Client: The target is glutamyl-tRNA amidotransferase from the Terrabacteria group.

Target sequence: MELYNKLSKDMMDAMKSHDKDTLSTLRLLKSAIDLQKINNKLTEITDELVIEVASKQVKQHKESITEFRNAGRDDLADNLEREIKIISNYLPEQLSKEEIIKEIDRIFDLVKPESKKDMGKIMKEANVSLKGKADFKLVSEIVNSKLGA

Starting minibinder: DEDESPEERILRMLREYQRMQREIRRYVRLYKANRGSPEAKRLKKEILAMYFALYPFRQKLKAAL

Co-folded model of the target and the binder:
């Protein structure tokens, strides 16, 4: 609830300052949160829900940015980078690579995977503890490296 | 539909946006399953086109909000 209230306040501030880019980005984020609450039949909007929706948007933007830069469309990529900065205000502080590795090691000790077939089990646990705190492309790369080592 | 309220239009557009995102994810999974084959090249081209369709749709949705 604290993040959802912050989102609402930041939208009001963006309206007052005539910051159309921030406002439109936050309106879409809010609409996506509201829709997911309805779709999942949730009784309240928790900080976890806000983080889940915001992290999904950031992940999608990062994938789009990669494709646009590879296609020479830095103009589109730069616009999405600005949106990521805005959306990231609703995510927890990002973990360093070392902190991510430490958490993945903990998950490996917990799950005790035997092969790459256990990738889904590891990623499920990583999603519980690292969602919104880490780039899941990097998490996936570290997990694959440990499974294939 | 001329009878659609602005709120109904926004909801329809948001659902379409999310459908487009799900379709991209489906194609990415297909691409990963077909790495190294001729199908992978076709899928990569399709995925790129889908990202290029998604971006202007997002901008249109943001403008409608």
């Amino acid at each position: 609830m604290e993040l959802y209230n912050k989102l609402s306040k930041d939208m009001m501030d963006a309206m007052k300052s005539h910051d159309k880019d921030t406002l439109s980005t936050l309106r879409l984020l809010k609409s996506a949160i509201d829709l997911q609450k309805i779709n999942n039949k949730l009784t309240e909007i928790t900080d976890e829900l806000v983080i889940e929706v915001a992290s999904k948007q950031v992940k999608q933007h990062k994938e789009s940015i990669t494709e646009f830069r590879n296609a020479g469309r830095d103009d589109l990529a730069d616009n999405l980078e600005r949106e990521i900065k805005i959306i990231s205000n609703y995510l927890p502080e990002q973990l360093s690579k070392e902190e991510i590795i430490k958490e993945i090691d903990r998950i490996f000790d917990l799950v005790k995977p035997e092969s790459k077939k256990d990738m889904g089990k590891i990623m499920k646990e990583a999603n519980v503890s690292l969602k919104g705190k880490a780039d899941f492309k990097l998490v996936s790369e570290i997990v694959n490296s440990k499974l294939g080592a | 539909d001329e009878d659609e309220s602005p709120e109904e239009r926004i909801l329809r557009m948001l659902r379409e946006y999310q459908r487009m995102q799900r379709e991209i994810r489906r194609y990415v999974r297909l691409y990963k399953a077909n790495r190294g084959s001729p199908e992978a090249k076709r899928l990569k081209k399709e995925i790129l086109a889908m990202y290029f369709a998604l971006y202007p749709f997002r901008q249109k949705l943001k403008a409608a909000l």

Consultant: All structures and outcomes here are computed predictions, untested by experiment.

Client: What does K62Y do? The binder's Lys62 touches the target's Ser24 and Leu28, hydrogen-bonds to Thr25 and forms a salt bridge with Glu83.

Consultant: Predicted binding is sharply reduced. Tyrosine still touches Ser24 and Leu28 and hydrogen-bonds to Glu83, but the salt bridge and Thr25 bond disappear. A neutral hydroxyl probably cannot replace the positive charge.

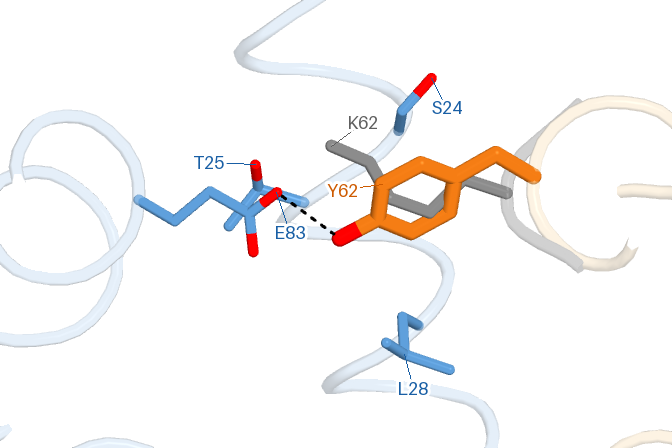
K62Y beside target Ser24, Thr25, Leu28 and Glu83, with the old side chain gray, the new orange and target residues blue. Here and below, any dashes link polar atoms that lie close in one sampled model; only those that persist from model to model count as bonds in the text.

Client: And Y55F? Tyr55 lies against the target's Phe68, Leu76 and Leu80 and hydrogen-bonds to Asn79.

Consultant: This candidate is expected to be a weaker binder than the starting design. Phenylalanine keeps those neighbors but cannot make the hydrogen bond, suggesting the hydroxyl matters.

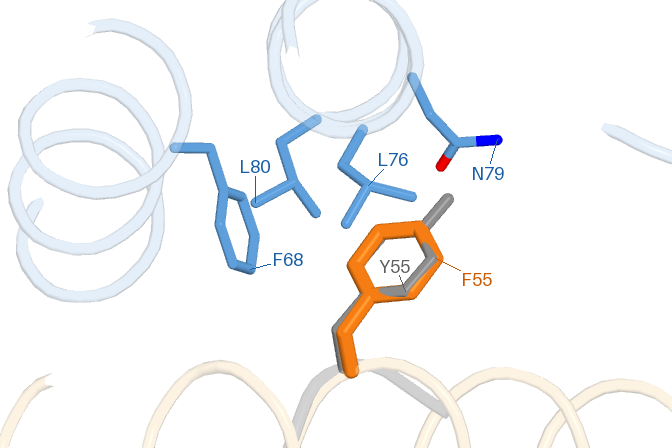
Y55F with target Phe68, Leu76, Asn79 and Leu80.

Client: What about Q21E, Y51Q and R58N together? On the target, Gln21 touches Gln60; Tyr51 meets Glu63, Ser64 and Glu67; and Arg58 contacts Leu28 and His61 while pairing with Glu83.

Consultant: They are predicted to be very damaging. Glu21 still touches Gln60, Gln51 hydrogen-bonds to Ser64 instead of Glu63, and Asn58 hardly reaches the target. That short reach may contribute, but no mutation is isolated.

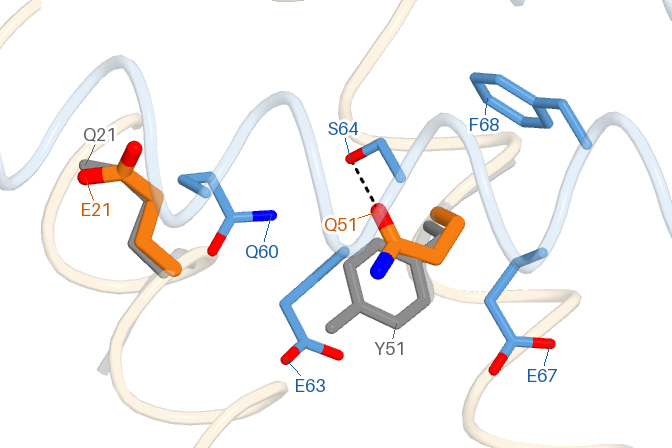
Y51Q and Q21E near target Gln60, Glu63, Ser64 and Glu67.

Client: How does L11F fare? Leu11, in the binder's first helix, rests on the target's Leu35.

Consultant: Predicted binding is improved, and this candidate becomes the baseline for further mutations. Phe11 spans the target's Asp34, Leu35 and Ile38, while binder Leu14 gains target Ala32. The larger ring probably buries more surface.

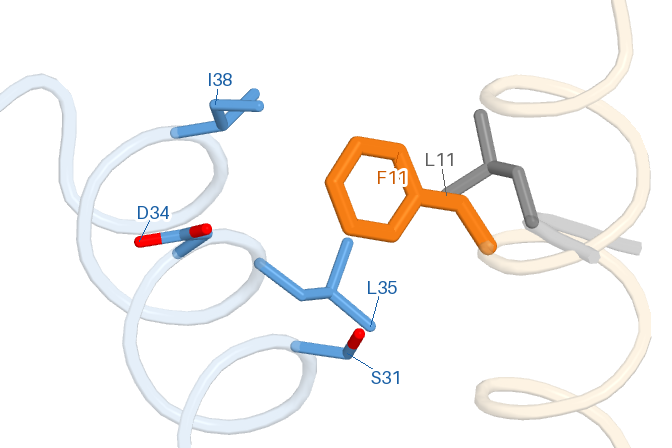
L11F with target Asp34, Leu35 and Ile38.

Client: Suppose we add F52Y, L54I and L61V? Phe52 sits among the target's Phe68, Ala71, Arg73 and Leu76, Leu54 grazes its Ser64, and Leu61 touches its Leu28.

Consultant: A much weaker binder is expected. Tyr52 loses Ala71, Ile54 has no lasting contact, and Val61 scarcely reaches Leu28. Looser packing is a plausible cause, though the effects cannot be separated.

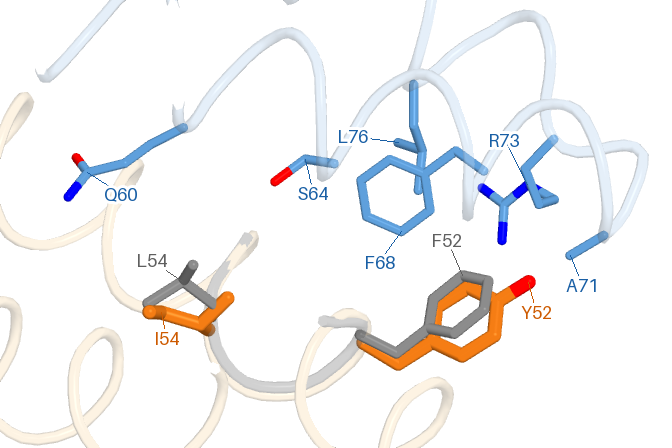
F52Y and L54I near target Ser64, Phe68, Ala71, Arg73 and Leu76.

Client: And K62H? In this baseline, Lys62 touches the target's Ser24 and Leu28 and pairs with Glu83.

Consultant: It is predicted to be highly damaging. Histidine adds hydrogen bonds to Ser24, but these apparently cannot offset losing the salt bridge.

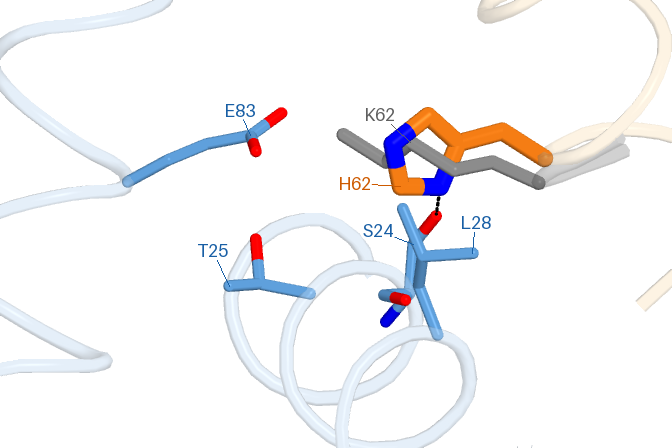
K62H with target Ser24, Leu28 and Glu83.

Client: What does K62T do to those same contacts?

Consultant: Predicted binding is greatly reduced. Threonine retains only the target's Leu28, and seems to lack both the length and the charge to engage Glu83.

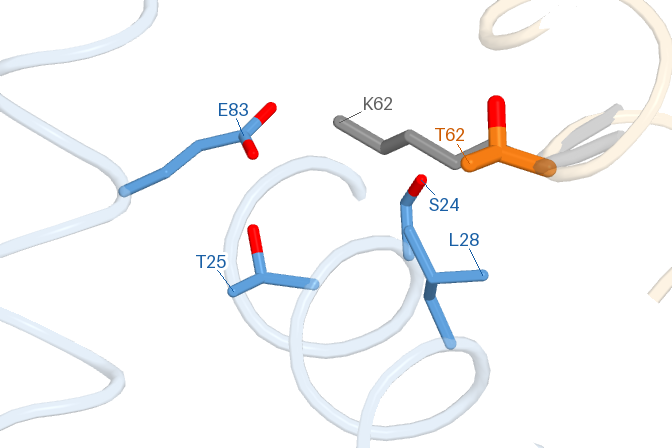
K62T with target Ser24, Leu28 and Glu83.

Client: How about Q21R, K60A and L65A? Gln21 touches target Gln60, Lys60 has no regular partner, and Leu65 meets target Arg27 and Leu28, with a backbone hydrogen bond to Arg27.

Consultant: Predicted binding is essentially unchanged, so the baseline stays. Arg21 gains a salt bridge to target Glu63 and hydrogen bonds to Ser64 and the Gln60 backbone. Ala65 keeps Arg27 but loses Leu28. Gains and losses may cancel.

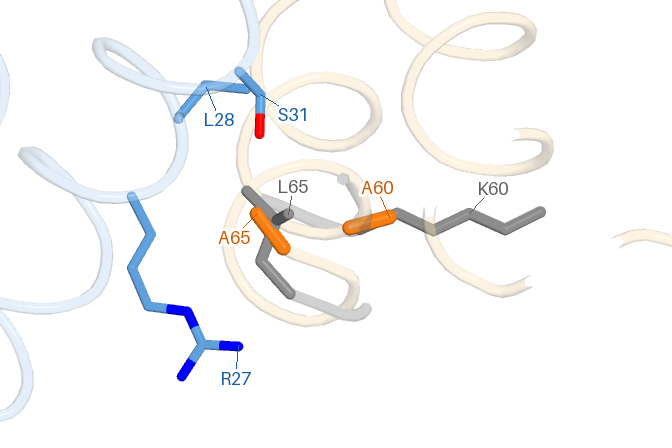
L65A and K60A with target Arg27, Leu28 and Ser31.

Client: What happens with Y55V, R58L and K62F? Tyr55 covers the target's patch around Leu76, while Arg58 and Lys62 both pair with its Glu83.

Consultant: This is expected to be a far weaker binder. It cannot be placed reliably on the target, so its contacts are unknown. Removing the ring and both charges may be responsible.

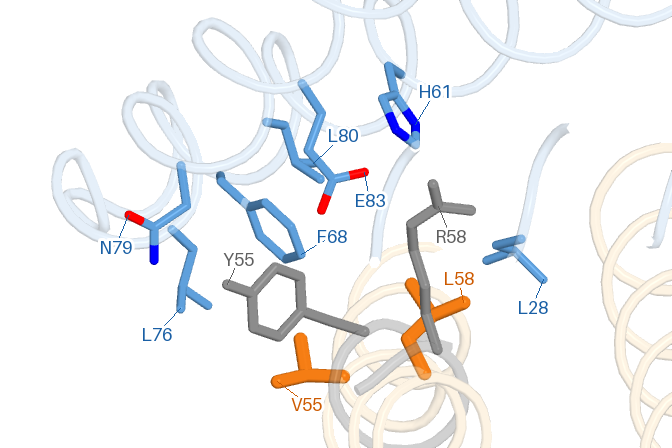
R58L and Y55V overlaid on the baseline pose, near target Leu28, Phe68, Leu76 and Glu83.

Client: And Y51P, K62P and L65I? Tyr51 lies along the target's Glu63, Ser64, Glu67 and Phe68, Lys62 pairs with its Glu83, and Leu65 meets its Arg27 and Leu28.

Consultant: The set is predicted to be severely damaging, and no trustworthy bound arrangement emerges. Proline lacks the backbone hydrogen a helix needs, so the two could disrupt the binder's second helix, besides removing contacts.

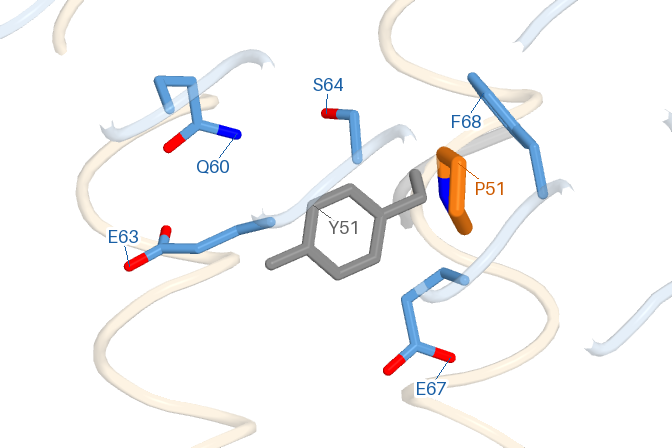
Y51P overlaid on the baseline pose, near target Glu63, Ser64, Glu67 and Phe68.

Client: What of Q18H, Y55K and L61R? Gln18 brushes target Leu35, Tyr55 covers the Leu76 patch, and Leu61 rests on target Leu28.

Consultant: Predicted binding is heavily reduced. The binder's placement is too uncertain to read contacts, but positive charges probably suit those greasy surfaces poorly.

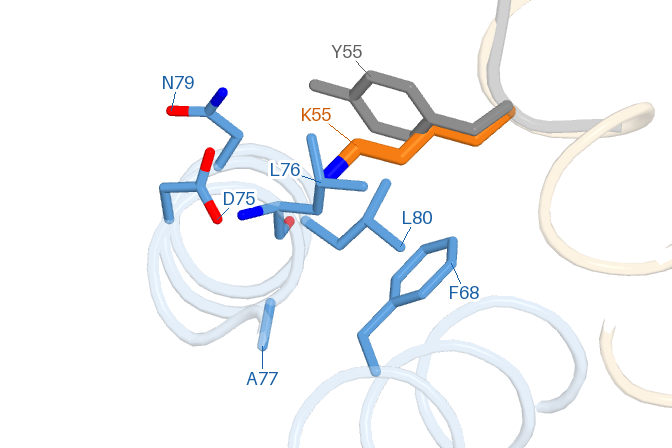
Y55K overlaid on the baseline pose, near target Phe68, Leu76, Asn79 and Leu80.

Client: What about R58Q? Arg58 touches the target's Leu28, hydrogen-bonds to His61 and forms a salt bridge with Glu83.

Consultant: It is predicted to be tolerated, with no clear gain, and is not kept. Glutamine loses His61 but retains Leu28 and hydrogen-bonds to Glu83, suggesting this position can do without a charge.

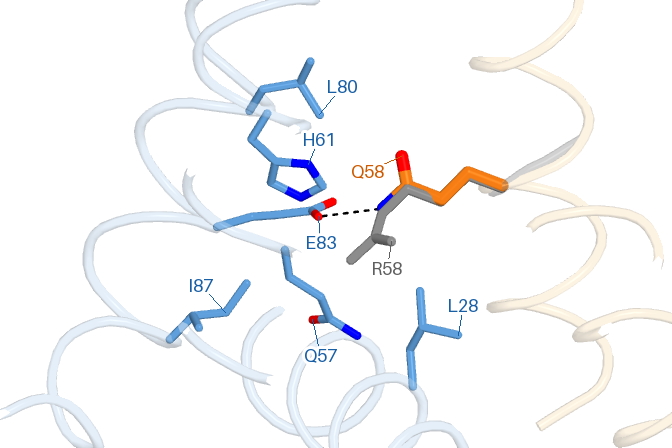
R58Q with target Leu28, His61 and Glu83.

Client: And Q21W, R58Y and L65A? Gln21 touches target Gln60, Arg58 has the partners just described, and Leu65 meets target Arg27 and Leu28.

Consultant: This candidate is expected to be a stronger binder and becomes the baseline. Trp21 lies against the target's Gln60 and Glu63, and Tyr58 touches its Leu28 while hydrogen-bonding to His61 and Glu83. Ala65 keeps both neighbors without the backbone bond, and binder Arg25 now pairs with Glu63. The rings may fill the interface better, but no single mutation can take the credit.

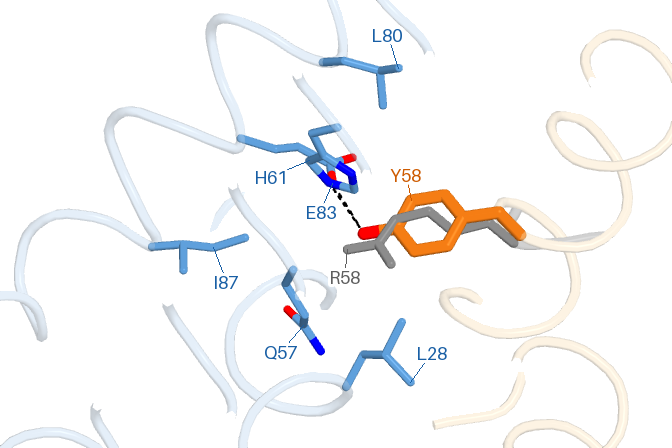
R58Y with target Leu28, His61 and Glu83.

Client: What does R22E do? The binder's Arg22 has no consistent target contact.

Consultant: Predicted binding is about the same, and the baseline stands. Glutamate finds no partner either, which probably explains why the charge reversal matters little.

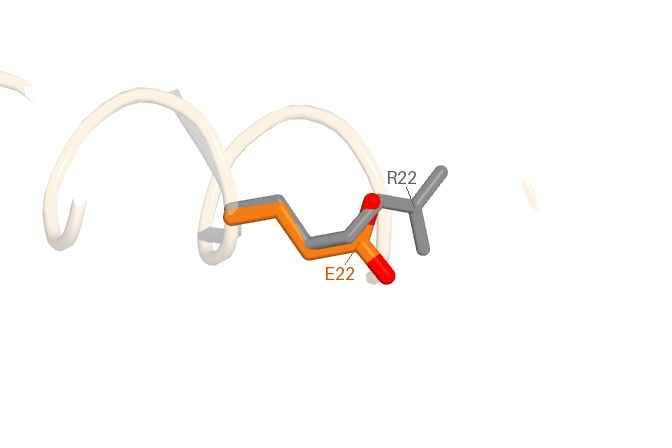
R22E, with no target residue close enough to draw.

Client: And R25Y? Arg25 has that salt bridge to target Glu63.

Consultant: The mutation is predicted to be neutral and is not carried forward. Tyrosine rests against Glu63 and hydrogen-bonds to it and to target Gln60, plausibly compensating for the lost bridge.

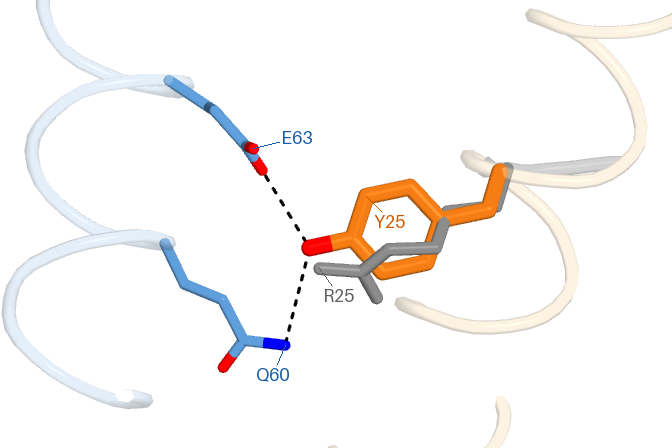
R25Y with target Gln60 and Glu63.

Client: How do R25M, K44F and F52S fare? Arg25 pairs with target Glu63, Lys44 has no stable contact, and Phe52 nestles among target Phe68, Ala71, Arg73 and Leu76.

Consultant: Predicted binding is strongly reduced. None of the new side chains holds a target contact. Since the Arg25 bridge appears replaceable, losing the Phe52 ring is the likeliest cause, though it is not isolated.

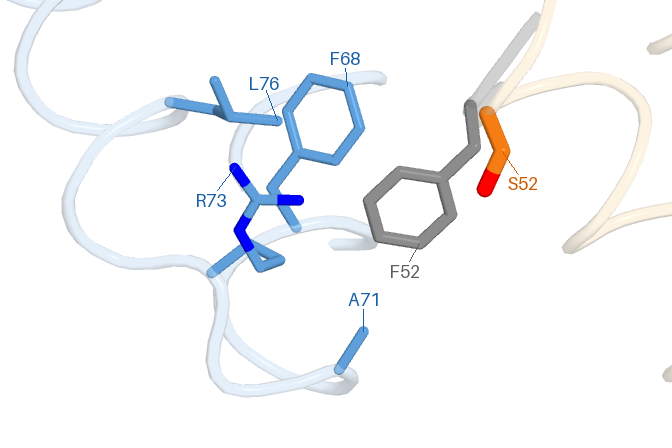
F52S with target Phe68, Ala71, Arg73 and Leu76.

Client: What about I10V, R25Y and P38L? Ile10 skims target Ser31, Arg25 pairs with Glu63, and Pro38 has no regular target partner.

Consultant: They leave predicted binding roughly unchanged and are not kept. Val10 still skims Ser31, Leu38 finds no partner, and Tyr25 hydrogen-bonds to Glu63, so the interface probably changes little.

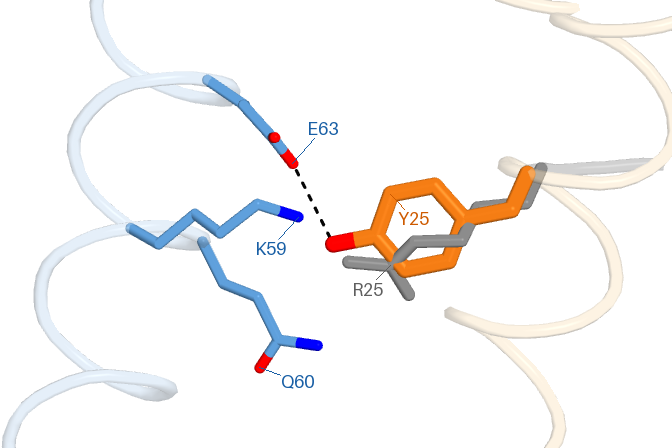
R25Y with target Lys59, Gln60 and Glu63.

Client: Which design comes out best overall?

Consultant: The one carrying L11F, Q21W, R58Y and L65A. It is expected to be a stronger binder than the start, and its interface is modelled with confidence.

Its sequence: DEDESPEERIFRMLREYQRMWREIRRYVRLYKANRGSPEAKRLKKEILAMYFALYPFYQKLKAAA

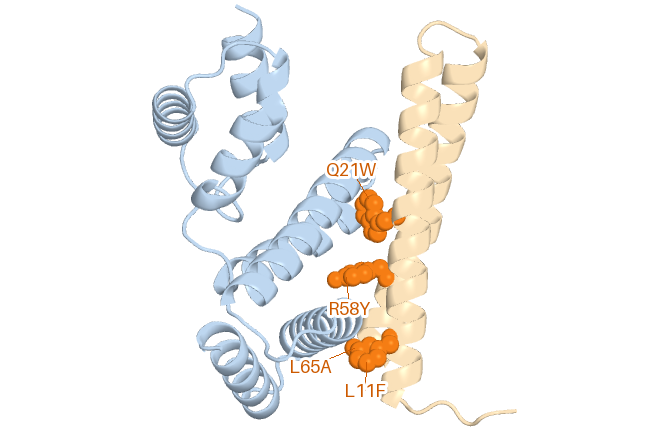
The final complex, with the target pale blue, the binder pale orange and side chains that differ from the start as orange spheres.

Client: So what does this target want from a binder?

Consultant: The predictions favor aromatic packing supported by specific polar contacts. On the binder's second helix, that means Phe52 and Tyr55 against the target's Phe68 and Leu76, with the tyrosine hydroxyl reaching its Asn79. They also favor a long, positive Lys62 beside target Glu83, a residue at 58 that can hydrogen-bond to that glutamate, and apparently a nonpolar Leu61 on target Leu28. On the first helix, they favor a large hydrophobic Phe11 over target Leu35 and Ile38. Trp21, Tyr58 and Ala65 are supported only as a set.

Binder positions 22 and 25 look more forgiving. The predictions argue against replacing Lys62 or removing the Tyr55 hydroxyl and, from combined mutations only, against small or charged residues on the hydrophobic patches and prolines within the second helix's binding stretch.